Q: The target is YhbY, an RNA-binding protein involved in ribosome assembly in Bacillota.

Its sequence is: MLTGKQRSYLRSLTNTLEPVLIIGKNGVTENVIKQLDDLLEARELIKIKLLDNSGLSAKEVASEVCDILKSQYVQSIGSKFTIYRESKEPLINIPK

The starting minibinder is: QPPRARRVRLRNVPPPGDVREVDPEEVEALMLLPVSPDGRYRLVFIGSEGSLEGAYGSQRVVNPPEEIDDWEEAVRTAMRLIEEELRRQ

Folding the sequences together gives this model.
Amino acid sequence: MLTGKQRSYLRSLTNTLEPVLIIGKNGVTENVIKQLDDLLEARELIKIKLLDNSGLSAKEVASEVCDILKSQYVQSIGSKFTIYRESKEPLINIPK
Amino acid sequence: QPPRARRVRLRNVPPPGDVREVDPEEVEALMLLPVSPDGRYRLVFIGSEGSLEGAYGSQRVVNPPEEIDDWEEAVRTAMRLIEEELRRQ
Repeated sequence: MLTGKQRSYLRSLTNTLEPVLIIGKNGVTENVIKQLDDLLEARELIKIKLLDNSGLSAKEVASEVCDILKSQYVQSIGSKFTIYRESKEPLINIPK
Repeated sequence: QPPRARRVRLRNVPPPGDVREVDPEEVEALMLLPVSPDGRYRLVFIGSEGSLEGAYGSQRVVNPPEEIDDWEEAVRTAMRLIEEELRRQ
């Protein structure tokens, strides 16, 4: 859904974000998903950090989360990933 | 200039309580909620069975555990930081 221009714009914003959620060894559980849903609605663009032993990469986890929550993948670097979803009351003005 | 944010609904987070009662094995995630523009955060534990022991409703000065790569160490560090904040005068 995001164009290359839109993704590039969102990436420029992620460099200054601090993680809002740190996910542990149990991975993406139902309670984690419910909390991520609220975080996306509240902030639209969020950064997540993984600390676990599961062997999944940040990109793989981000893909799973995006499929479940219908959010858009923005970036993954190391153990962190950033995702975006427009809220019912948009906060971020994404370029056309 | 941080992005604007609305209040985040806290799911499965009990009222503020004694952080010493948090079972690290039941913690699935740590949520960092900014409480001021100067980078202070409230730490909230997200539990495995919908039972959560959270950080407190008053503002607390807690830095995120930035350099910790081990989950259990991160949880115990968060608990220690909250306990230290509670012991302020």

Where does the binder sit?

A: Along an exposed strand edge and a neighboring helix. Every structure and outcome here comes from prediction rather than measurement. Binder Glu28, Leu30 and Leu32 form backbone hydrogen bonds with target Gly24, Ile22 and Val20. Binder Met31 rests against target Leu21, Gln35 and Leu39, while the binder's N-terminal loop runs along the helix.

Q: What do R4P, E28D and E72Q do in the first trial?

A: The variant ranks about the same, so the starting design stays. Binder Asp28 keeps the glutamate's contacts and adds a hydrogen bond to target Asn26. Binder Pro4 settles against target Leu91, and position 72 has no lasting partner either way.

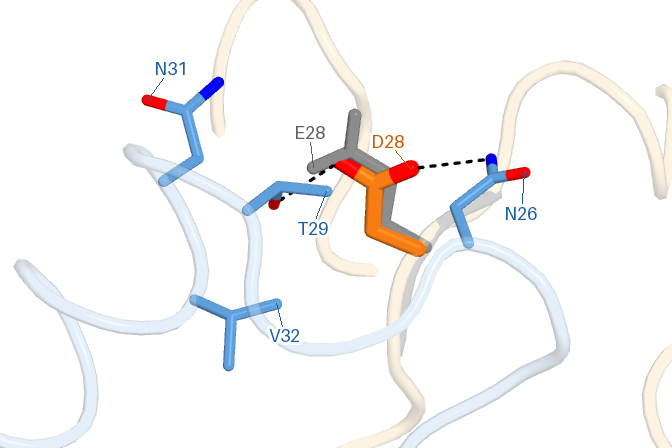
E28D near target Asn26, Thr29 and Asn31, with the old side chain gray, the new one orange and target residues blue. Only one of the repeated predictions is pictured each time, with dashes for its possible hydrogen bonds; the discussion ignores those that don't recur across predictions.

Q: What about A29V, L32V and G50N?

A: Predicted affinity is lower. Binder Val29 reaches target Asn31 and Val32, but shortening binder Leu32 removes its packing against target Ile22, and binder Asn50 finds no stable partner. The lost packing may matter, though no mutation is tested alone.

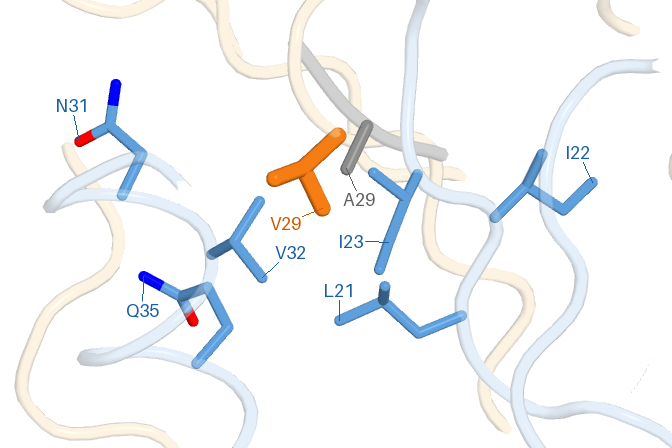
A29V beside target Leu21, Asn31 and Val32.

Q: And R42L by itself?

A: It is predicted to be helpful and is carried forward. Neither side chain at this strand position holds a contact with the target. The backbone of binder Ile68 gains a hydrogen bond to target Lys49, so the benefit may be indirect.

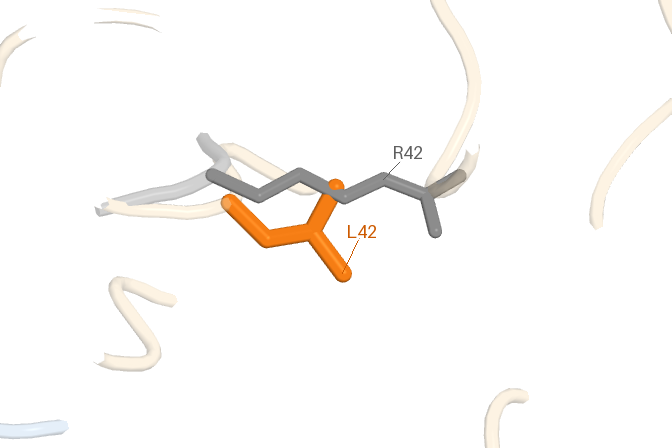
R42L, with no target residue near enough to draw.

Q: How do L10A, G47L and A74V fare on that background?

A: They rank lower and are dropped. Binder Leu47 trades glycine's backbone hydrogen bond to target Asn31 for packing against target Asn31, Val32 and Gln35. Binder Ala10 and Val74 make no lasting contacts, and binder Val8 and Arg9 each lose one.

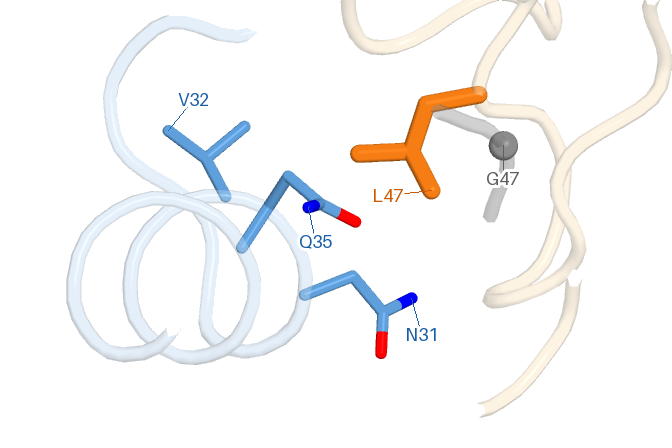
G47L near target Asn31, Val32 and Gln35, with the old binder laid onto the new pose.

Q: What happens with E28R, Y41M and D70A?

A: Predicted affinity is far lower, and the binder cannot be placed reliably. Binder Glu28 had hydrogen-bonded to target Gly24 and Thr29, whereas binder Tyr41 only grazed target Glu18 and binder Asp70 lay near the like-charged target Asp52. Disturbing position 28 is a plausible cause, but an unproven one.

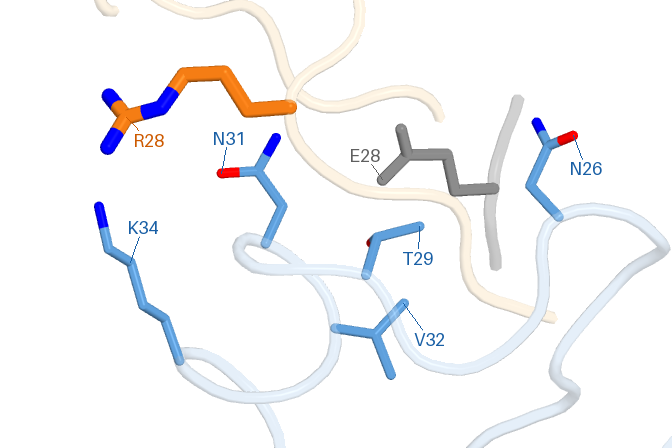
E28R laid onto the earlier design's pose, near target Asn26, Thr29 and Asn31.

Q: What does L30R do?

A: It is predicted to be very harmful. Binder Leu30 pairs its backbone with target Ile22, and with arginine no trustworthy arrangement emerges. A charged side chain probably suits this hydrophobic stretch of strand poorly.

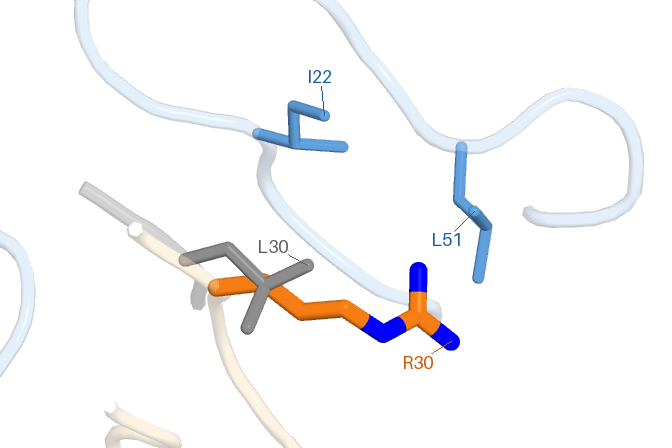
L30R beside target Ile22 and Leu51.

Q: And E26D?

A: It is predicted to be harmless, but is not kept. Neither acid engages the target from this loop position.

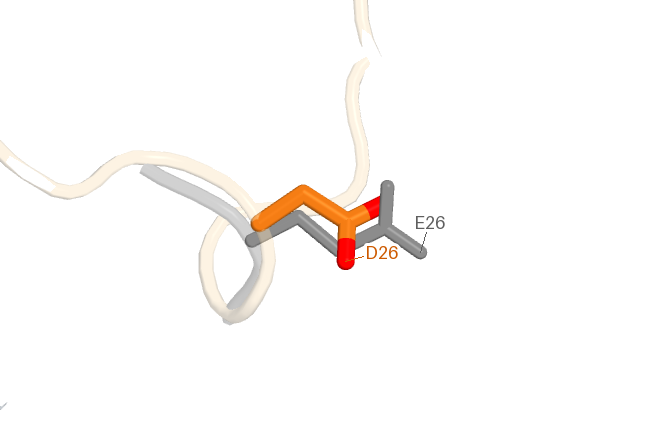
E26D, with no target residue in drawing range.

Q: What comes of R9M with R11M?

A: The pair is expected to reduce affinity sharply. Binder Arg9 had a backbone hydrogen bond to target Gln35, and binder Arg11 a salt bridge to target Asp38. Neither methionine holds a contact, and binder Arg6 loses several, suggesting that the whole loop loosens.

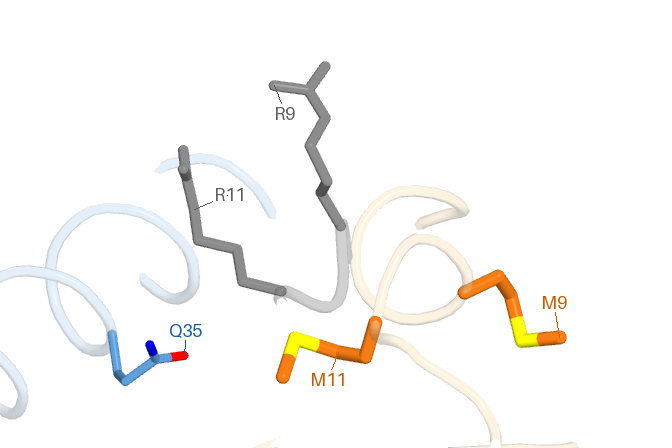
R9M and R11M with target Gln35, the old binder laid onto the new pose.

Q: How about L30Y and M31D?

A: That variant ranks far lower. Binder Tyr30 keeps the backbone pairing and leans on target Ile22. Binder Asp31 hydrogen-bonds to target Gln35 but loses methionine's reach to target Leu39. Placing a charge against target Leu21 is probably costly, although the tyrosine may share the blame.

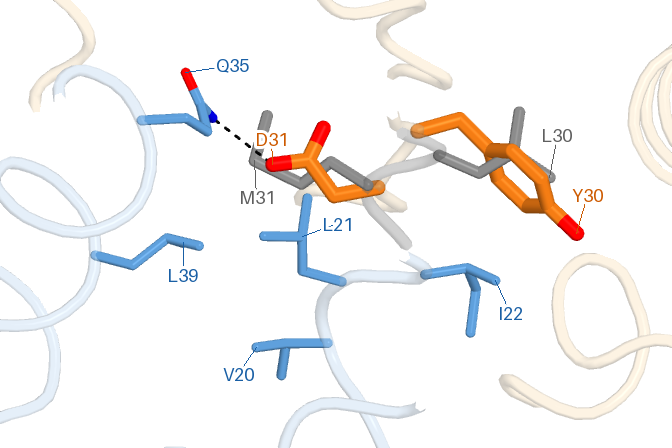
L30Y and M31D among target Leu21, Ile22, Gln35 and Leu39.

Q: What does E25D change?

A: Predicted affinity is about the same, and binder Glu25 stays. The shorter acid loses the salt bridge to target Lys25, which suggests that this pairing contributes little.

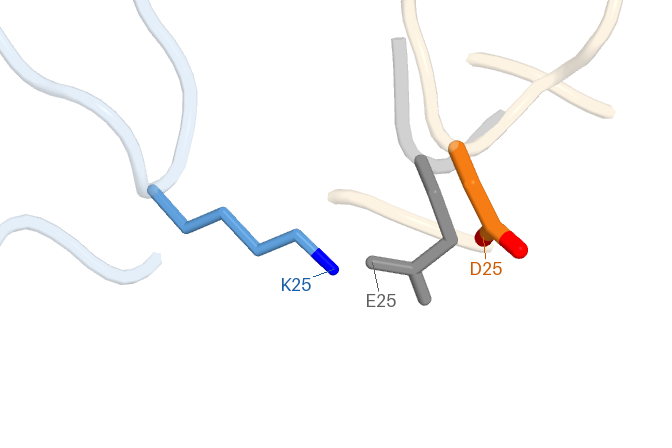
E25D beside target Lys25.

Q: And L30K?

A: It is expected to reduce affinity greatly. Where leucine paired with target Ile22, lysine leaves no dependable model of the complex. This echoes arginine and strengthens the case against positive charge here.

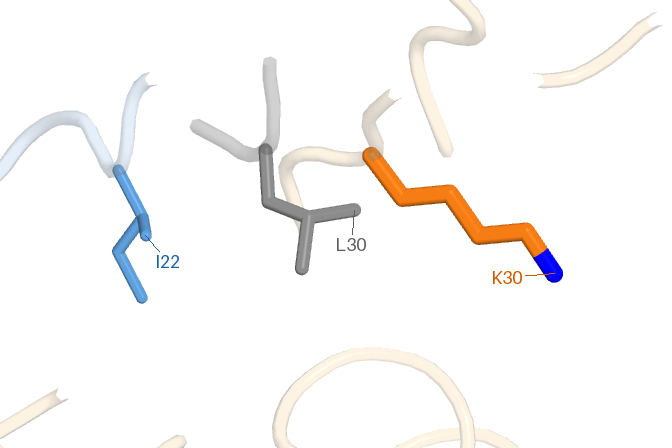
L30K laid onto the earlier design's pose, beside target Ile22.

Q: How does the trial of Q1M, L30I and D69E turn out?

A: It ranks level with the best design so far and is not adopted. Binder Ile30 preserves the pairing with target Ile22, and binder Glu69 the salt bridge to target Lys49. The terminal methionine has no regular partner.

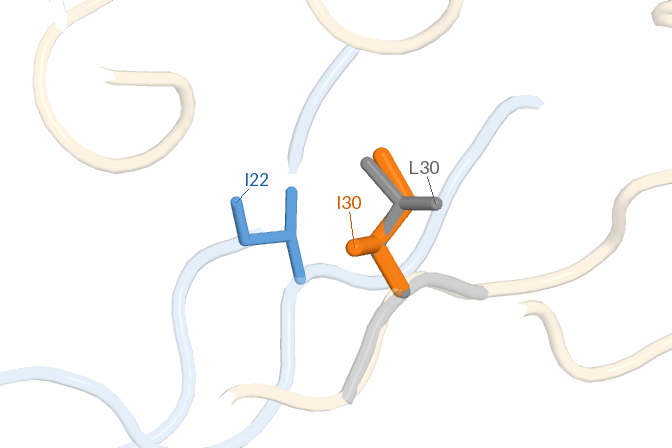
L30I next to target Ile22.

Q: What about L30I combined with G47L and E66L?

A: Predicted affinity is higher, and all three are carried forward. Binder Glu66 had no persistent contact in the best design so far, whereas leucine packs against target Pro19 and Ile22 and makes a backbone hydrogen bond to target Lys49. A nonpolar residue plausibly suits that patch. Binder Ile30 and Leu47 retain their backbone hydrogen bonds, and binder Glu28 and Ser48 gain bonds to target Asn31. No single mutation can take the credit.

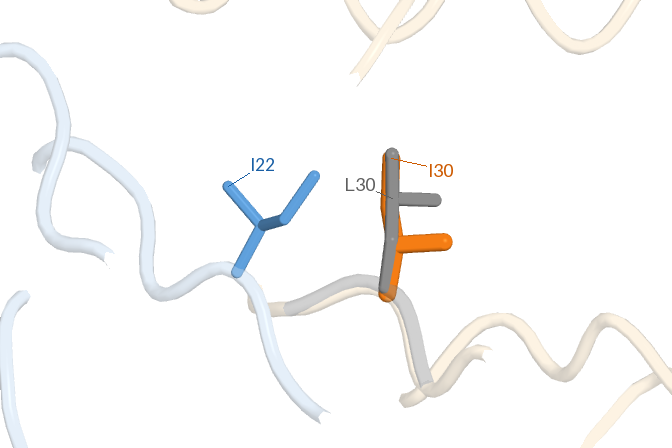
L30I with target Ile22.

Q: From there, what do R11K and I68L do?

A: They are expected to enhance affinity, and both are kept. Binder Lys11 gives up the salt bridge to target Asp38, while binder Leu68 and Asp69 lose their bonds to target Lys49. Meanwhile binder Val8 and Leu10 gain packing against target Ala42 and Leu39. That hydrophobic contact may outweigh the losses, but the mutated residues' own contacts do not explain the result.

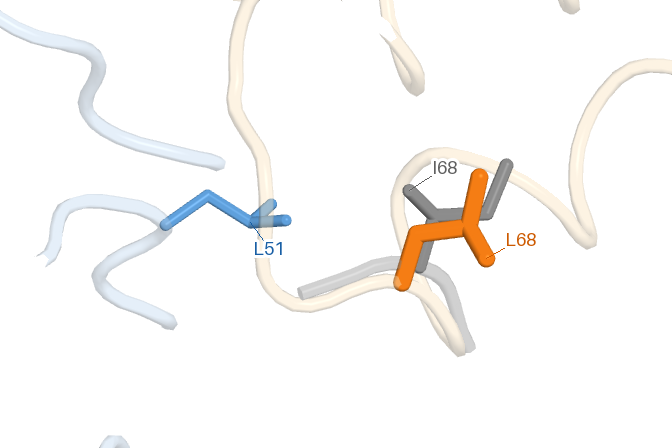
I68L near target Leu51.

Q: And R4V with G50Y?

A: They are predicted to be very harmful. Binder position 4 loses only a glancing contact with target Leu17, and position 50 skims target Asn31 before and after. Elsewhere, binder Glu28 and Leu52 let go of target Asn31 and Gln35, but these shifts hardly explain so large a drop.

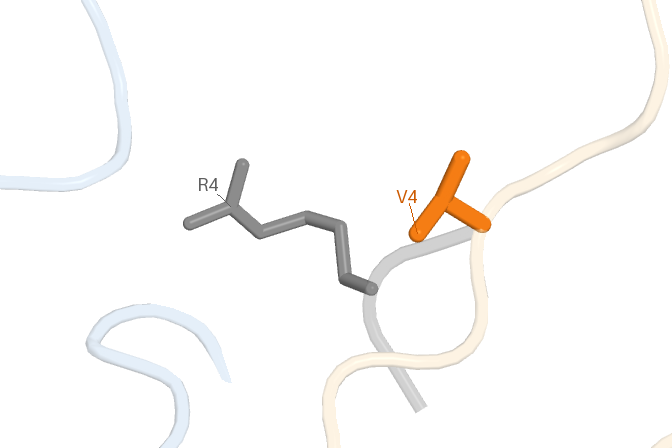
R4V, with the old binder laid onto the new pose and no target residue near enough to draw.

Q: What follows from A5L, L66M and D69N?

A: The design ranks far lower. Binder Met66 exchanges leucine's packing against target Pro19 for contacts with target Ile22 and Lys49. Binder position 5 stays unengaged, and position 69 still only brushes target Leu51. Leaving the proline may contribute, though the cause is unclear.

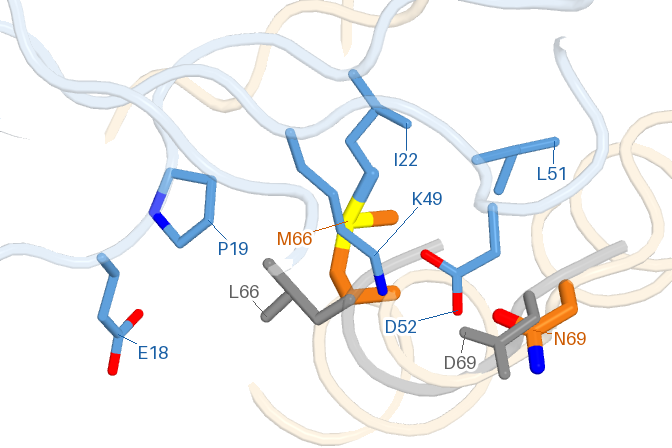
L66M and D69N near target Pro19, Ile22, Lys49 and Leu51.

Q: How do R4F, I30F and D69L fare?

A: Predicted affinity is much lower, despite added packing. Binder Phe4 reaches target Leu17, Leu45 and Ile92, binder Phe30 lies against target Ile22 with its backbone pairing intact, and position 69 remains peripheral. Binder Leu66 loses target Pro19, perhaps because the ring at position 30 crowds that patch.

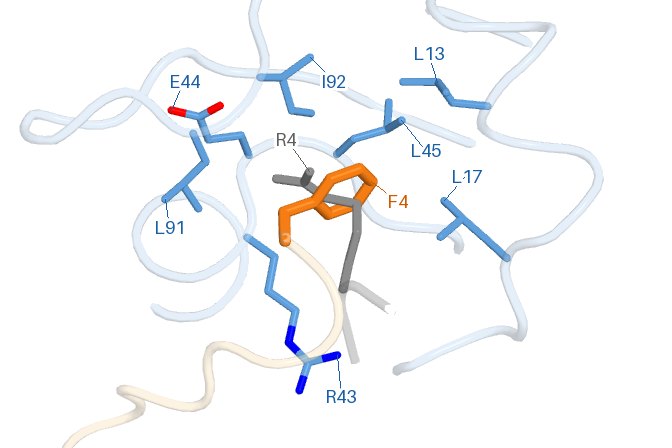
R4F among target Leu17, Leu45 and Ile92.

Q: And E49S?

A: It is predicted to be harmless and is not retained. Either side chain in this binder loop merely grazes target Asn31.

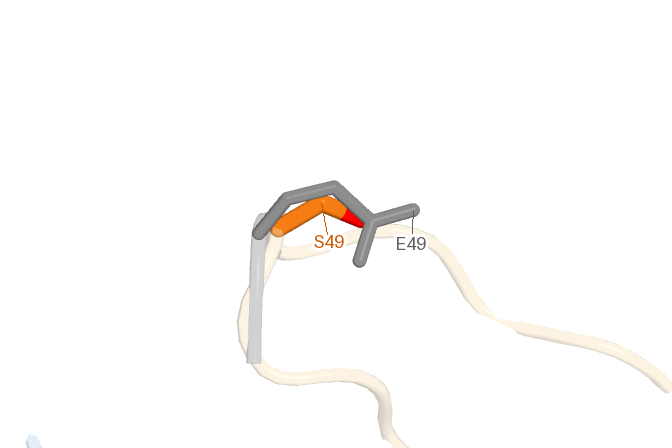
E49S, with no target residue close enough to show.

Q: Which design is best overall?

A: The one carrying R11K, L30I, R42L, G47L, E66L and I68L. It ranks far higher than the start, and its interface is predicted with confidence.

Its sequence is: QPPRARRVRLKNVPPPGDVREVDPEEVEAIMLLPVSPDGRYLLVFILSEGSLEGAYGSQRVVNPPLELDDWEEAVRTAMRLIEEELRRQ

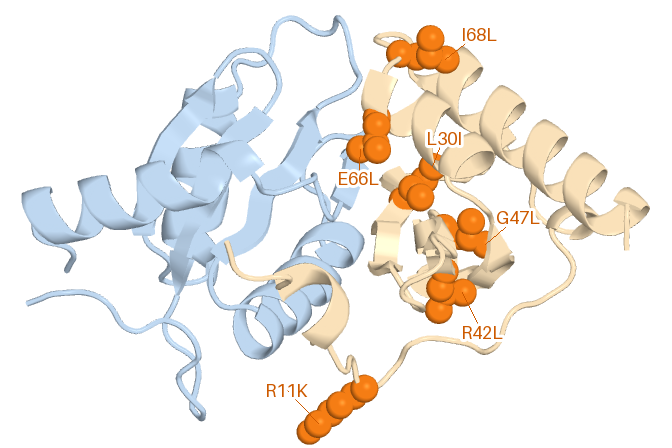
The final complex, with the target pale blue, the binder pale orange and side chains that differ from the start as orange spheres.

Q: What does this target want from a binder?

A: The predictions favor a strand whose positions 28, 30 and 32 pair with the backbone of target Gly24, Ile22 and Val20. They favor an acid at binder position 28, leucine or isoleucine at 30, methionine at 31 against target Leu21 and Leu39, and leucine at 32.

Around that strand, they favor nonpolar cover. Binder Leu66 lies against target Pro19, binder Trp71 against target Ile22 and Leu51, and binder Val8 and Leu10 against the target helix near Ala42. Binder Ile46 and Leu52 meet target Gln35, while the backbone at binder positions 47 and 48 hydrogen-bonds to target Asn31. Salt bridges to target Lys25, Asp38 and Lys49 appear dispensable.

The predictions most clearly disfavor positive charge at binder position 30. Aromatic rings there, arginine at 28, aspartate at 31 and methionines at 9 and 11 also look risky, although each appears only alongside other mutations.